A histidine on one of the target's helices lay at the heart of the site, with several antibody side chains gathered against it. The target was a DUF2442 domain-containing protein from Alphaproteobacteria, and the binder was an antibody Fv. All structures and binding outcomes described here were predicted by computation, not measured.

Target sequence: MARHSIARATPRSDFTVAIEWSDGSTSVIDFRPDIAKGEALSHLREPAVFLHRLFVQSEGQSLAWETPSGLIDFHVDELWQRAHSKFAAE

Starting antibody: VH: QVQLQESGPGLVKPSQTLSLTCSFSGFSLSDEENEYGWIRQPSGKGLEWLAHILGEDVPVYNPSLKSRLTISKDTSKNQVSLKITSVTAADTAVYFCAHAEINYREFRYWGQGTLVTVSS VL: DIQMTQSTSSLSASVGDRVTITCRASQSVRKSLNWYQQKPGKAVKLLIYYSSNLASGVPSRFSGSGSGTDYTLTISSLQQEDFATYFCQQTLSLPETFGQGTKLEIK

Predicted complex (target, then binder):
Amino acid sequence: MARHSIARATPRSDFTVAIEWSDGSTSVIDFRPDIAKGEALSHLREPAVFLHRLFVQSEGQSLAWETPSGLIDFHVDELWQRAHSKFAAE
Amino acid sequence: QVQLQESGPGLVKPSQTLSLTCSFSGFSLSDEENEYGWIRQPSGKGLEWLAHILGEDVPVYNPSLKSRLTISKDTSKNQVSLKITSVTAADTAVYFCAHAEINYREFRYWGQGTLVTVSS
Amino acid sequence: DIQMTQSTSSLSASVGDRVTITCRASQSVRKSLNWYQQKPGKAVKLLIYYSSNLASGVPSRFSGSGSGTDYTLTISSLQQEDFATYFCQQTLSLPETFGQGTKLEIK
């Protein structure tokens, strides 16, 4: 099976991230549910942190933010699942 | 195709405000995938990052200089500007503008630089 | 702040030599490390991004490697146009910081 990887990630001020996958397809992931709860992700509610501190690491295997409370990351498989799950269609 | 050109005053007196402008061609400043930055280099020294302006006009500053810096973008002119208040001799440097890539913050395209001297 | 150290400020080499330039971070930068070439009177040129990715238009004799705190730029067969100053940059943590540079000179 071909592995999924992130070729490019573009954060937006509405707290979504547009992902270009290694196969050239694109998806948009909504992070508003993730950042709405708990203190661990609270820095991501700041637009400058969400927009500027995003990076792609491990050769496209994770999407991450460097925040004052530490590194926050999401594995590519989780992001792929969210982009292609009918349960995430909301 | 992408080109960047800095414009600055050349000479500034201490305590005044230094104003710099960067004109871009080959990019739109409104493109959310484009980030622009300012970097300076004092004579014979290393490079120092000053600021970014993100695709949606969100500024990010070097924390040690934040109180003196203002970065802004004029989309109608394809220009990014930097102001540095209360300059001293330590602000004498070549000032570069550059295009930054969003995921790795690499500065892919740089201007040629403009020298600013702060002379007492 | 993450400090970037290029312990060698100047190197002498001849055309055809293999050259390595090193950069050490004061803490892990997780491969968020770029390399640049600077020549007098010219715009700075990106060579390598994210530790090992060759930038578009850069000759394949340039390569980058490293992880954690220790990174290298290698020029496999030095050409006349490669005499320049080389800087590393970390982008993991604010403020983004650069090494002091390594000047590569003709032997």
């Amino acid at each position: 099976m071909a592995r999924h990887s992130i070729a490019r990630a573009t954060p937006r001020s509405d707290f979504t991230v547009a992902i270009e996958w290694s196969d050239g397809s694109t998806s948009v992931i909504d992070f508003r549910p993730d950042i709405a709860k708990g203190e661990a992700l609270s820095h991501l509610r700041e637009p400058a942190v969400f927009l500027h501190r995003l990076f792609v690491q491990s050769e496209g295997q994770s999407l991450a933010w460097e925040t004052p409370s530490g590194l926050i990351d999401f594995h590519v498989d989780e992001l792929w699942q969210r982009a292609h799950s009918k349960f995430a269609a909301e | 195709q992408v080109q960047l050109q800095e414009s600055g005053p050349g000479l500034v007196k201490p305590s005044q405000t230094l104003s710099l402008t960067c004109s871009f061609s080959g990019f739109s400043l409104s493109d959310e995938e484009n980030e622009y930055g300012w970097i300076r280099q004092p004579s014979g020294k290393g490079l120092e990052w000053l600021a970014h302006i993100l695709g949606e006009d969100v500024p990010v500053y070097n924390p040690s200089l934040k109180s003196r810096l203002t970065i802004s973008k004029d989309t109608s002119k394809n220009q990014v500007s930097l102001k540095i208040t209360s300059v001293t001799a330590a602000d004498t440097a070549v000032y570069f503008c550059a295009h930054a890539e969003i995921n790795y913050r690499e500065f892919r395209y740089w201007g040629q630089g403009t020298l600013v001297t702060v002379s007492s | 702040d993450i400090q970037m150290t290029q312990s060698t400020s100047s190197l002498s080499a001849s055309v055809g030599d293999r050259v390595t330039i090193t950069c050490r971070a004061s803490q892990s930068v997780r491969k968020s490390l770029n390399w640049y070439q600077q020549k007098p009177g010219k715009a700075v040129k990106l060579l390598i991004y994210y530790s090992s990715n060759l930038a578009s238009g850069v000759p394949s004799r340039f390569s980058g490697s490293g992880s954690g705190t220790d990174y290298t730029l290698t020029i496999s067969s030095l050409q006349q146009e490669d005499f320049a100053t080389y800087f590393c940059q970390q982008t993991l943590s604010l403020p983004e910081t650069f090494g002091q540079g390594t000047k590569l000179e003709i032997k």

The prefixes H: and L: mark heavy- and light-chain residues, numbered sequentially along each chain; target residues have no prefix. The central histidine, H52, met H:H52, H:L54, H:V60 and H:R105. Heavy-chain loops also covered R8 through S13, while the light chain reached R53, F55 and L71. Each trial made one swap in the parent sequence, the best design up to that point.

## Trial 1: L:K31->N

The L:K31->N swap was predicted to be neutral for affinity. Neither lysine nor asparagine made steady contact with the target from this CDR-L1 position, so its charge appeared to matter little. The parent sequence was kept.

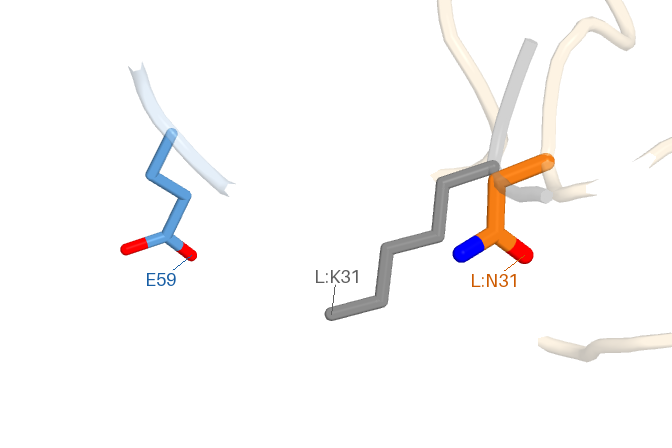
L:K31->N is shown near E59, with the old side chain gray, the new one orange and the target blue. The close-ups each come from a single predicted structure, whose polar contacts are dashed; a bond that most other predictions lack is treated as absent in the text.

## Trial 2: L:S93->Q

With L:S93->Q, modelled binding came out weaker than for the parent sequence. The CDR-L3 serine had only grazed R53, and the variant could not be placed reliably. Glutamine may have been too long for the space, and serine stayed.

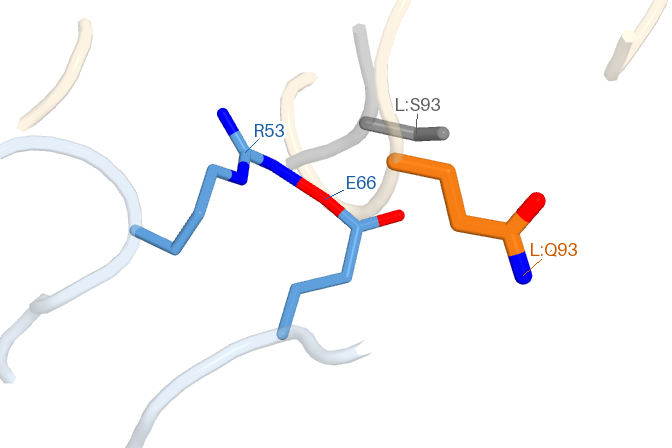
L:S93->Q is shown with R53 and E66.

## Trial 3: H:R105->Y

With H:R105->Y in place, predicted binding fell. The CDR-H3 arginine had rested against H52 and hydrogen-bonded to the backbone of H52 and L54. The variant gave no dependable structure, but a rigid ring plausibly fitted poorly where a flexible chain had lain. Arginine was retained.

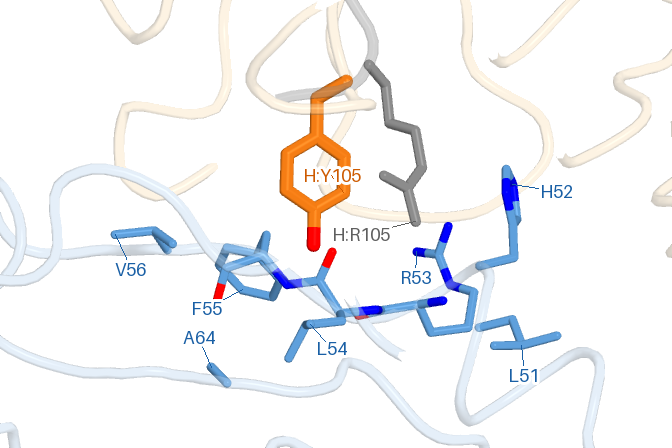
H:R105->Y is overlaid on the parent pose beside H52, R53, L54 and F55.

## Trial 4: L:R30->Y

The L:R30->Y swap reduced computed affinity and was dropped. Arginine had leaned on L71 from CDR-L1. Although tyrosine often suits a leucine neighbour, its placement here was uncertain, and the broad ring may have been hard to accommodate.

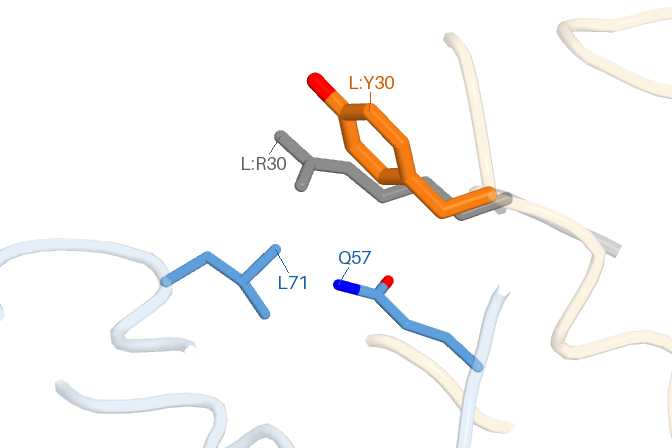
L:R30->Y is shown with Q57 and L71.

## Trial 5: L:L92->Y

With L:L92->Y, binding was predicted to be weaker than for the parent sequence. The CDR-L3 leucine had lain against F55 while its backbone hydrogen-bonded to R53. No clear arrangement emerged for tyrosine, whose bulk perhaps disturbed that close approach. Leucine stayed.

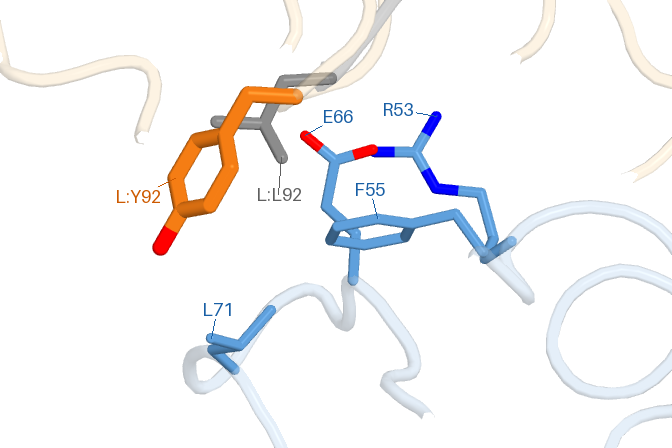
L:L92->Y appears among R53, F55, E66 and L71.

## Trial 6: H:V60->L

With H:V60->L in place, modelled binding declined. Valine in CDR-H2 had touched H52 directly, whereas the variant's fit was unresolved. Both side chains were hydrophobic, which suggested a problem of size or branching. The swap was discarded.

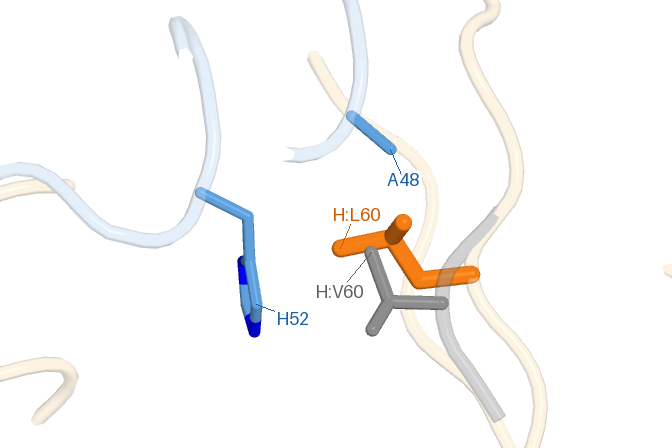
H:V60->L is shown with A48 and H52.

## Trial 7: H:N103->F

The H:N103->F swap lowered predicted affinity. Asparagine in CDR-H3 had hydrogen-bonded to the backbone of A9 and touched A9 and V56. The variant lacked a trustworthy pose, probably because phenylalanine was larger and could not supply that bond. Asparagine remained.

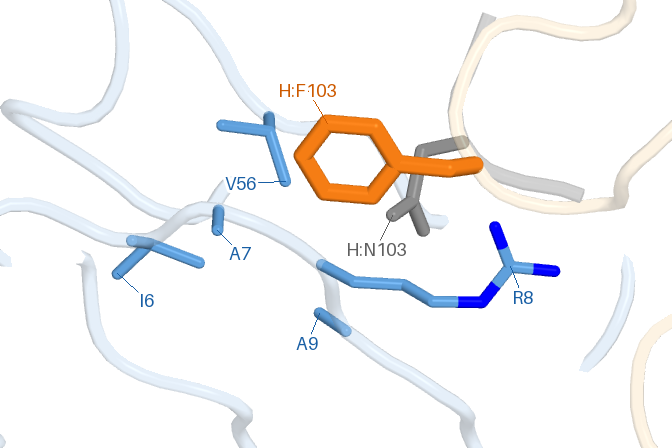
H:N103->F is overlaid on the parent pose near R8, A9 and V56.

## Trial 8: H:G55->A

With H:G55->A, computed binding came out stronger than for the parent sequence. The CDR-H2 glycine had made no lasting contact; alanine just brushed L51, and H:E56 lost its hydrogen bond to the S13 backbone. These contacts hardly explained the gain, although alanine may have steadied the loop by restricting its backbone. The swap was carried forward.

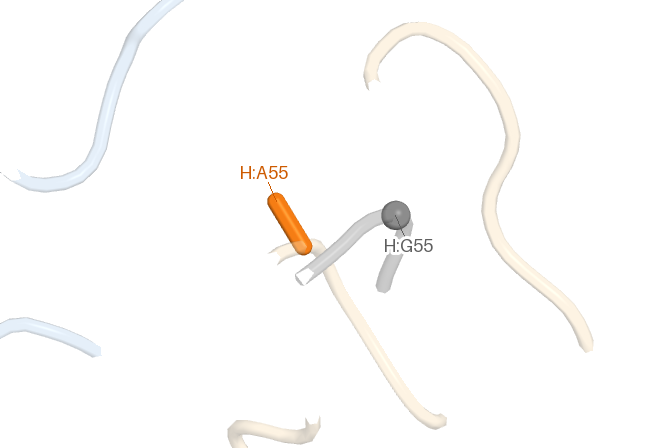
H:G55->A is shown with no target residue near enough to draw.

## Trial 9: L:L94->D

With L:L94->D in place, predicted binding rose. Leucine in CDR-L3 had rested against H52 and R53. Aspartate kept the R53 contact and hydrogen-bonded to H52, while L:E96 lost its own bond to that histidine. A carboxylate presumably suited this polar, basic pair better than a hydrocarbon did. The swap joined the parent sequence.

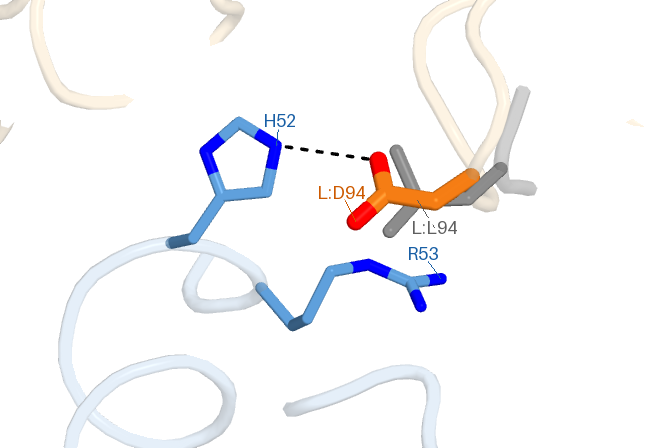
L:L94->D is shown with H52 and R53.

## Trial 10: H:N103->F

The H:N103->F swap, repeated on the updated parent sequence, sharply reduced predicted affinity. Asparagine had still held the A9 backbone, and the variant again could not be positioned with confidence. The intervening changes had apparently made a ring no more acceptable here, and asparagine stayed.

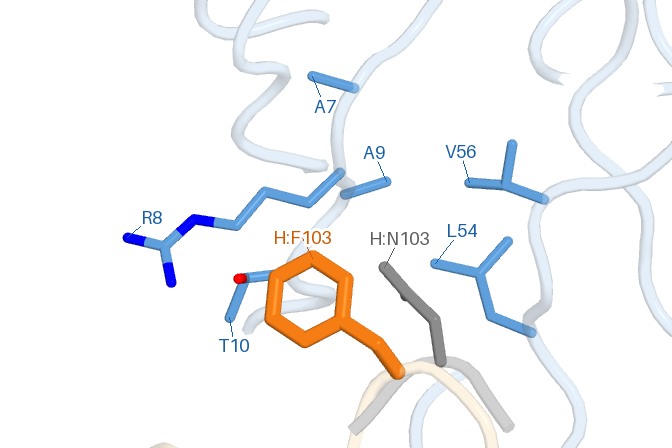
H:N103->F appears among R8, A9, T10, L54 and V56.

## Trial 11: H:R105->L

With H:R105->L, modelled binding came out about equal to that of the parent sequence, which was kept. Leucine still touched H52 but gave up the R53 contact and the bonds to the target backbone; H:N103 also lost its packing against A9. Those bonds therefore seemed dispensable, pointing to shape as tyrosine's difficulty in trial 3.

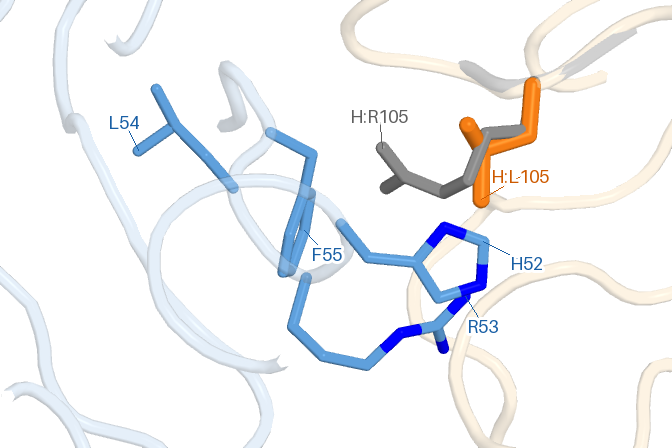
H:R105->L is shown with H52, R53, L54 and F55.

## Trial 12: H:Y104->W

With H:Y104->W in place, computed binding fell. Both CDR-H3 residues touched V56 and hydrogen-bonded to its backbone, and the variant even added contact between L:Y50 and Q57. The contacts did not account for the loss. Tyrosine was retained.

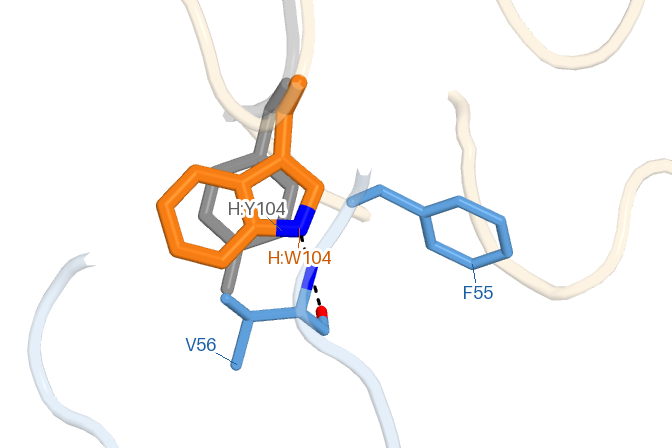
H:Y104->W is shown with F55 and V56.

## Trial 13: L:L92->Q

The L:L92->Q swap left predicted affinity essentially unchanged and was not adopted. Leucine by then touched both F55 and E66. Glutamine preserved the backbone bond to R53 and the E66 contact, but exchanged F55 packing for a hydrogen bond to E66, apparently an even trade.

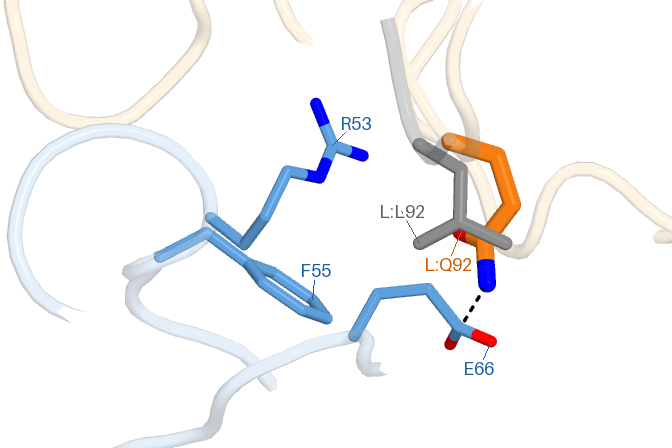
L:L92->Q is shown with R53, F55 and E66.

## Trial 14: H:E35->Q

With H:E35->Q, predicted binding came out stronger than for the parent sequence. The CDR-H1 glutamate had touched and hydrogen-bonded to H52, whereas glutamine made no persistent contact. Elsewhere, H:E32 settled against T10 and R12, H:Y104 reached F55, and H:E33 left T10. The benefit may have come from this repacking or from removing a charge that was costly to bury. The swap was kept.

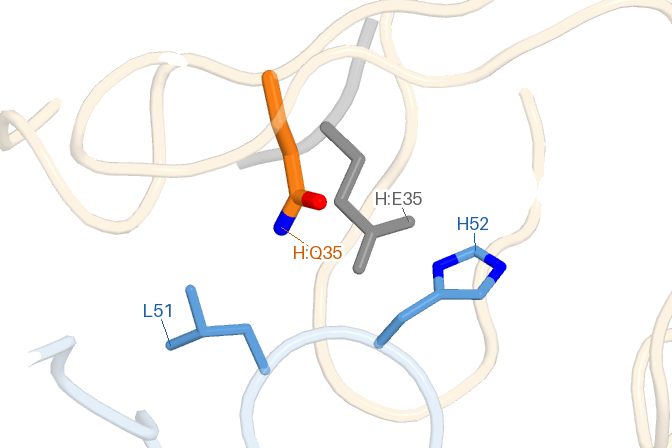
H:E35->Q is shown with L51 and H52.

## Trial 15: L:L92->I

With L:L92->I in place, modelled binding stayed level. Isoleucine reproduced leucine's contacts with F55 and E66 and its backbone bond to R53, so branching seemed unimportant here. The parent sequence stood.

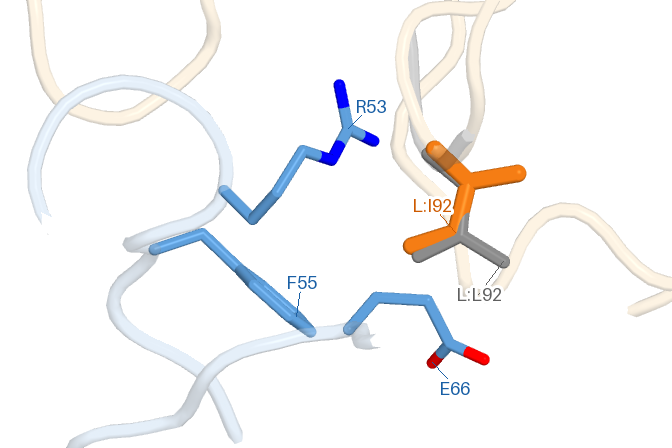
L:L92->I appears beside R53, F55 and E66.

## Trial 16: H:I102->E

The H:I102->E swap greatly reduced computed affinity and was rejected. Isoleucine in CDR-H3 had covered T10 and P11, and the variant yielded no reliable pose. Glutamate probably sacrificed nonpolar packing and brought a charge against a surface that could not balance it.

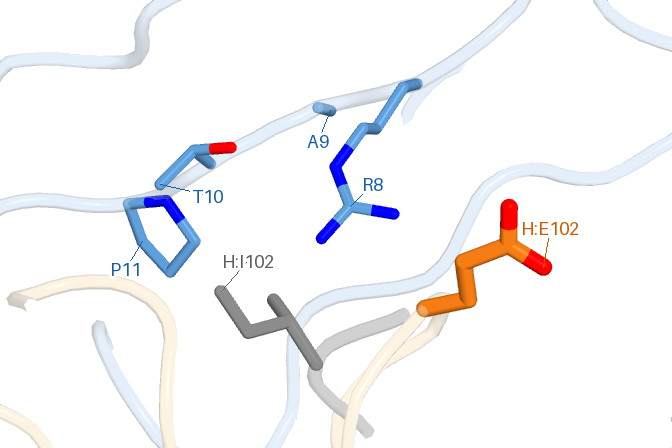
H:I102->E is overlaid on the parent pose beside R8, A9, T10 and P11.

## Trial 17: L:R30->G

With L:R30->G, predicted binding roughly matched that of the parent sequence, which was retained. Glycine lost the L71 contact and the salt bridge that arginine by then made with E66, and H:I102 slipped off T10. The arginine thus seemed to contribute little, suggesting that trial 4 had suffered from the added ring.

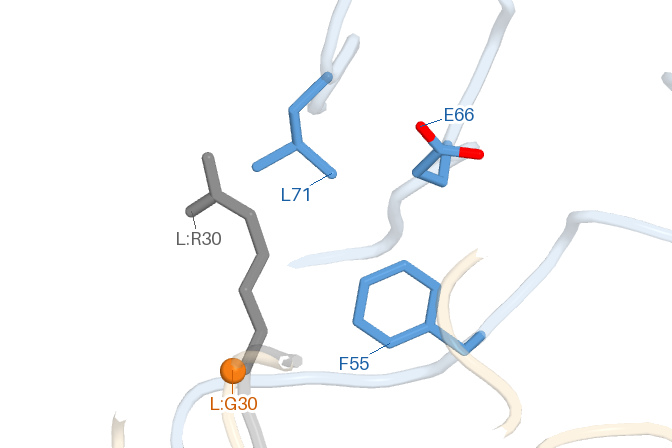
L:R30->G is shown with F55, E66 and L71.

## The resulting design

The best design combined H:G55->A, L:L94->D and H:E35->Q. It was predicted to bind far better than the starting antibody, and its interface was modelled with moderate confidence.

Final antibody: VH: QVQLQESGPGLVKPSQTLSLTCSFSGFSLSDEENQYGWIRQPSGKGLEWLAHILAEDVPVYNPSLKSRLTISKDTSKNQVSLKITSVTAADTAVYFCAHAEINYREFRYWGQGTLVTVSS VL: DIQMTQSTSSLSASVGDRVTITCRASQSVRKSLNWYQQKPGKAVKLLIYYSSNLASGVPSRFSGSGSGTDYTLTISSLQQEDFATYFCQQTLSDPETFGQGTKLEIK

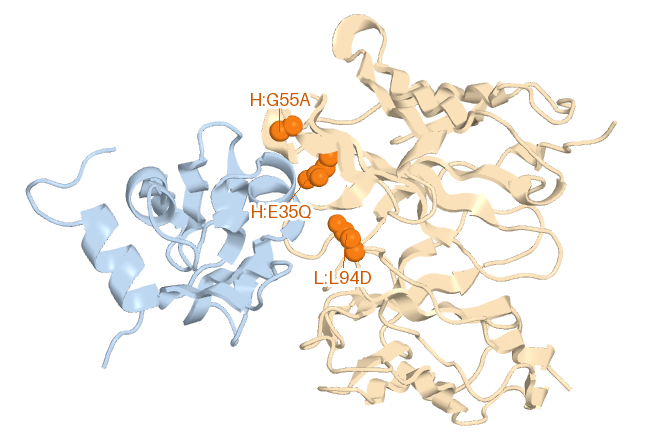
The final complex is shown with the target pale blue, the binder pale orange and the changed side chains as orange spheres.

Around H52 and R53, the predictions favored carefully placed charge: an aspartate at L:94, which ultimately hydrogen-bonded to the histidine and formed a salt bridge with the arginine, but a neutral glutamine at H:35. Aliphatic residues at H:54, H:58 and H:60 covered the helix, with valine preferred to leucine at H:60 and alanine to glycine at neighbouring H:55.

Along the strands, they favored a hydrophobic side chain at H:102 against T10 and P11, a small amide at H:103 for the A9 backbone, and tyrosine at H:104 beside F55 and V56. Acidic H:E32 and H:E33 faced R12 and R8, though neither was varied.

The largest predicted penalties came from an acid at H:102 and a ring at H:103. Enlarging H:104 or L:93 was also disfavored. H:105, L:30 and L:92 each tolerated other side chains but not tyrosine, and none of the aromatic swaps improved modelled binding.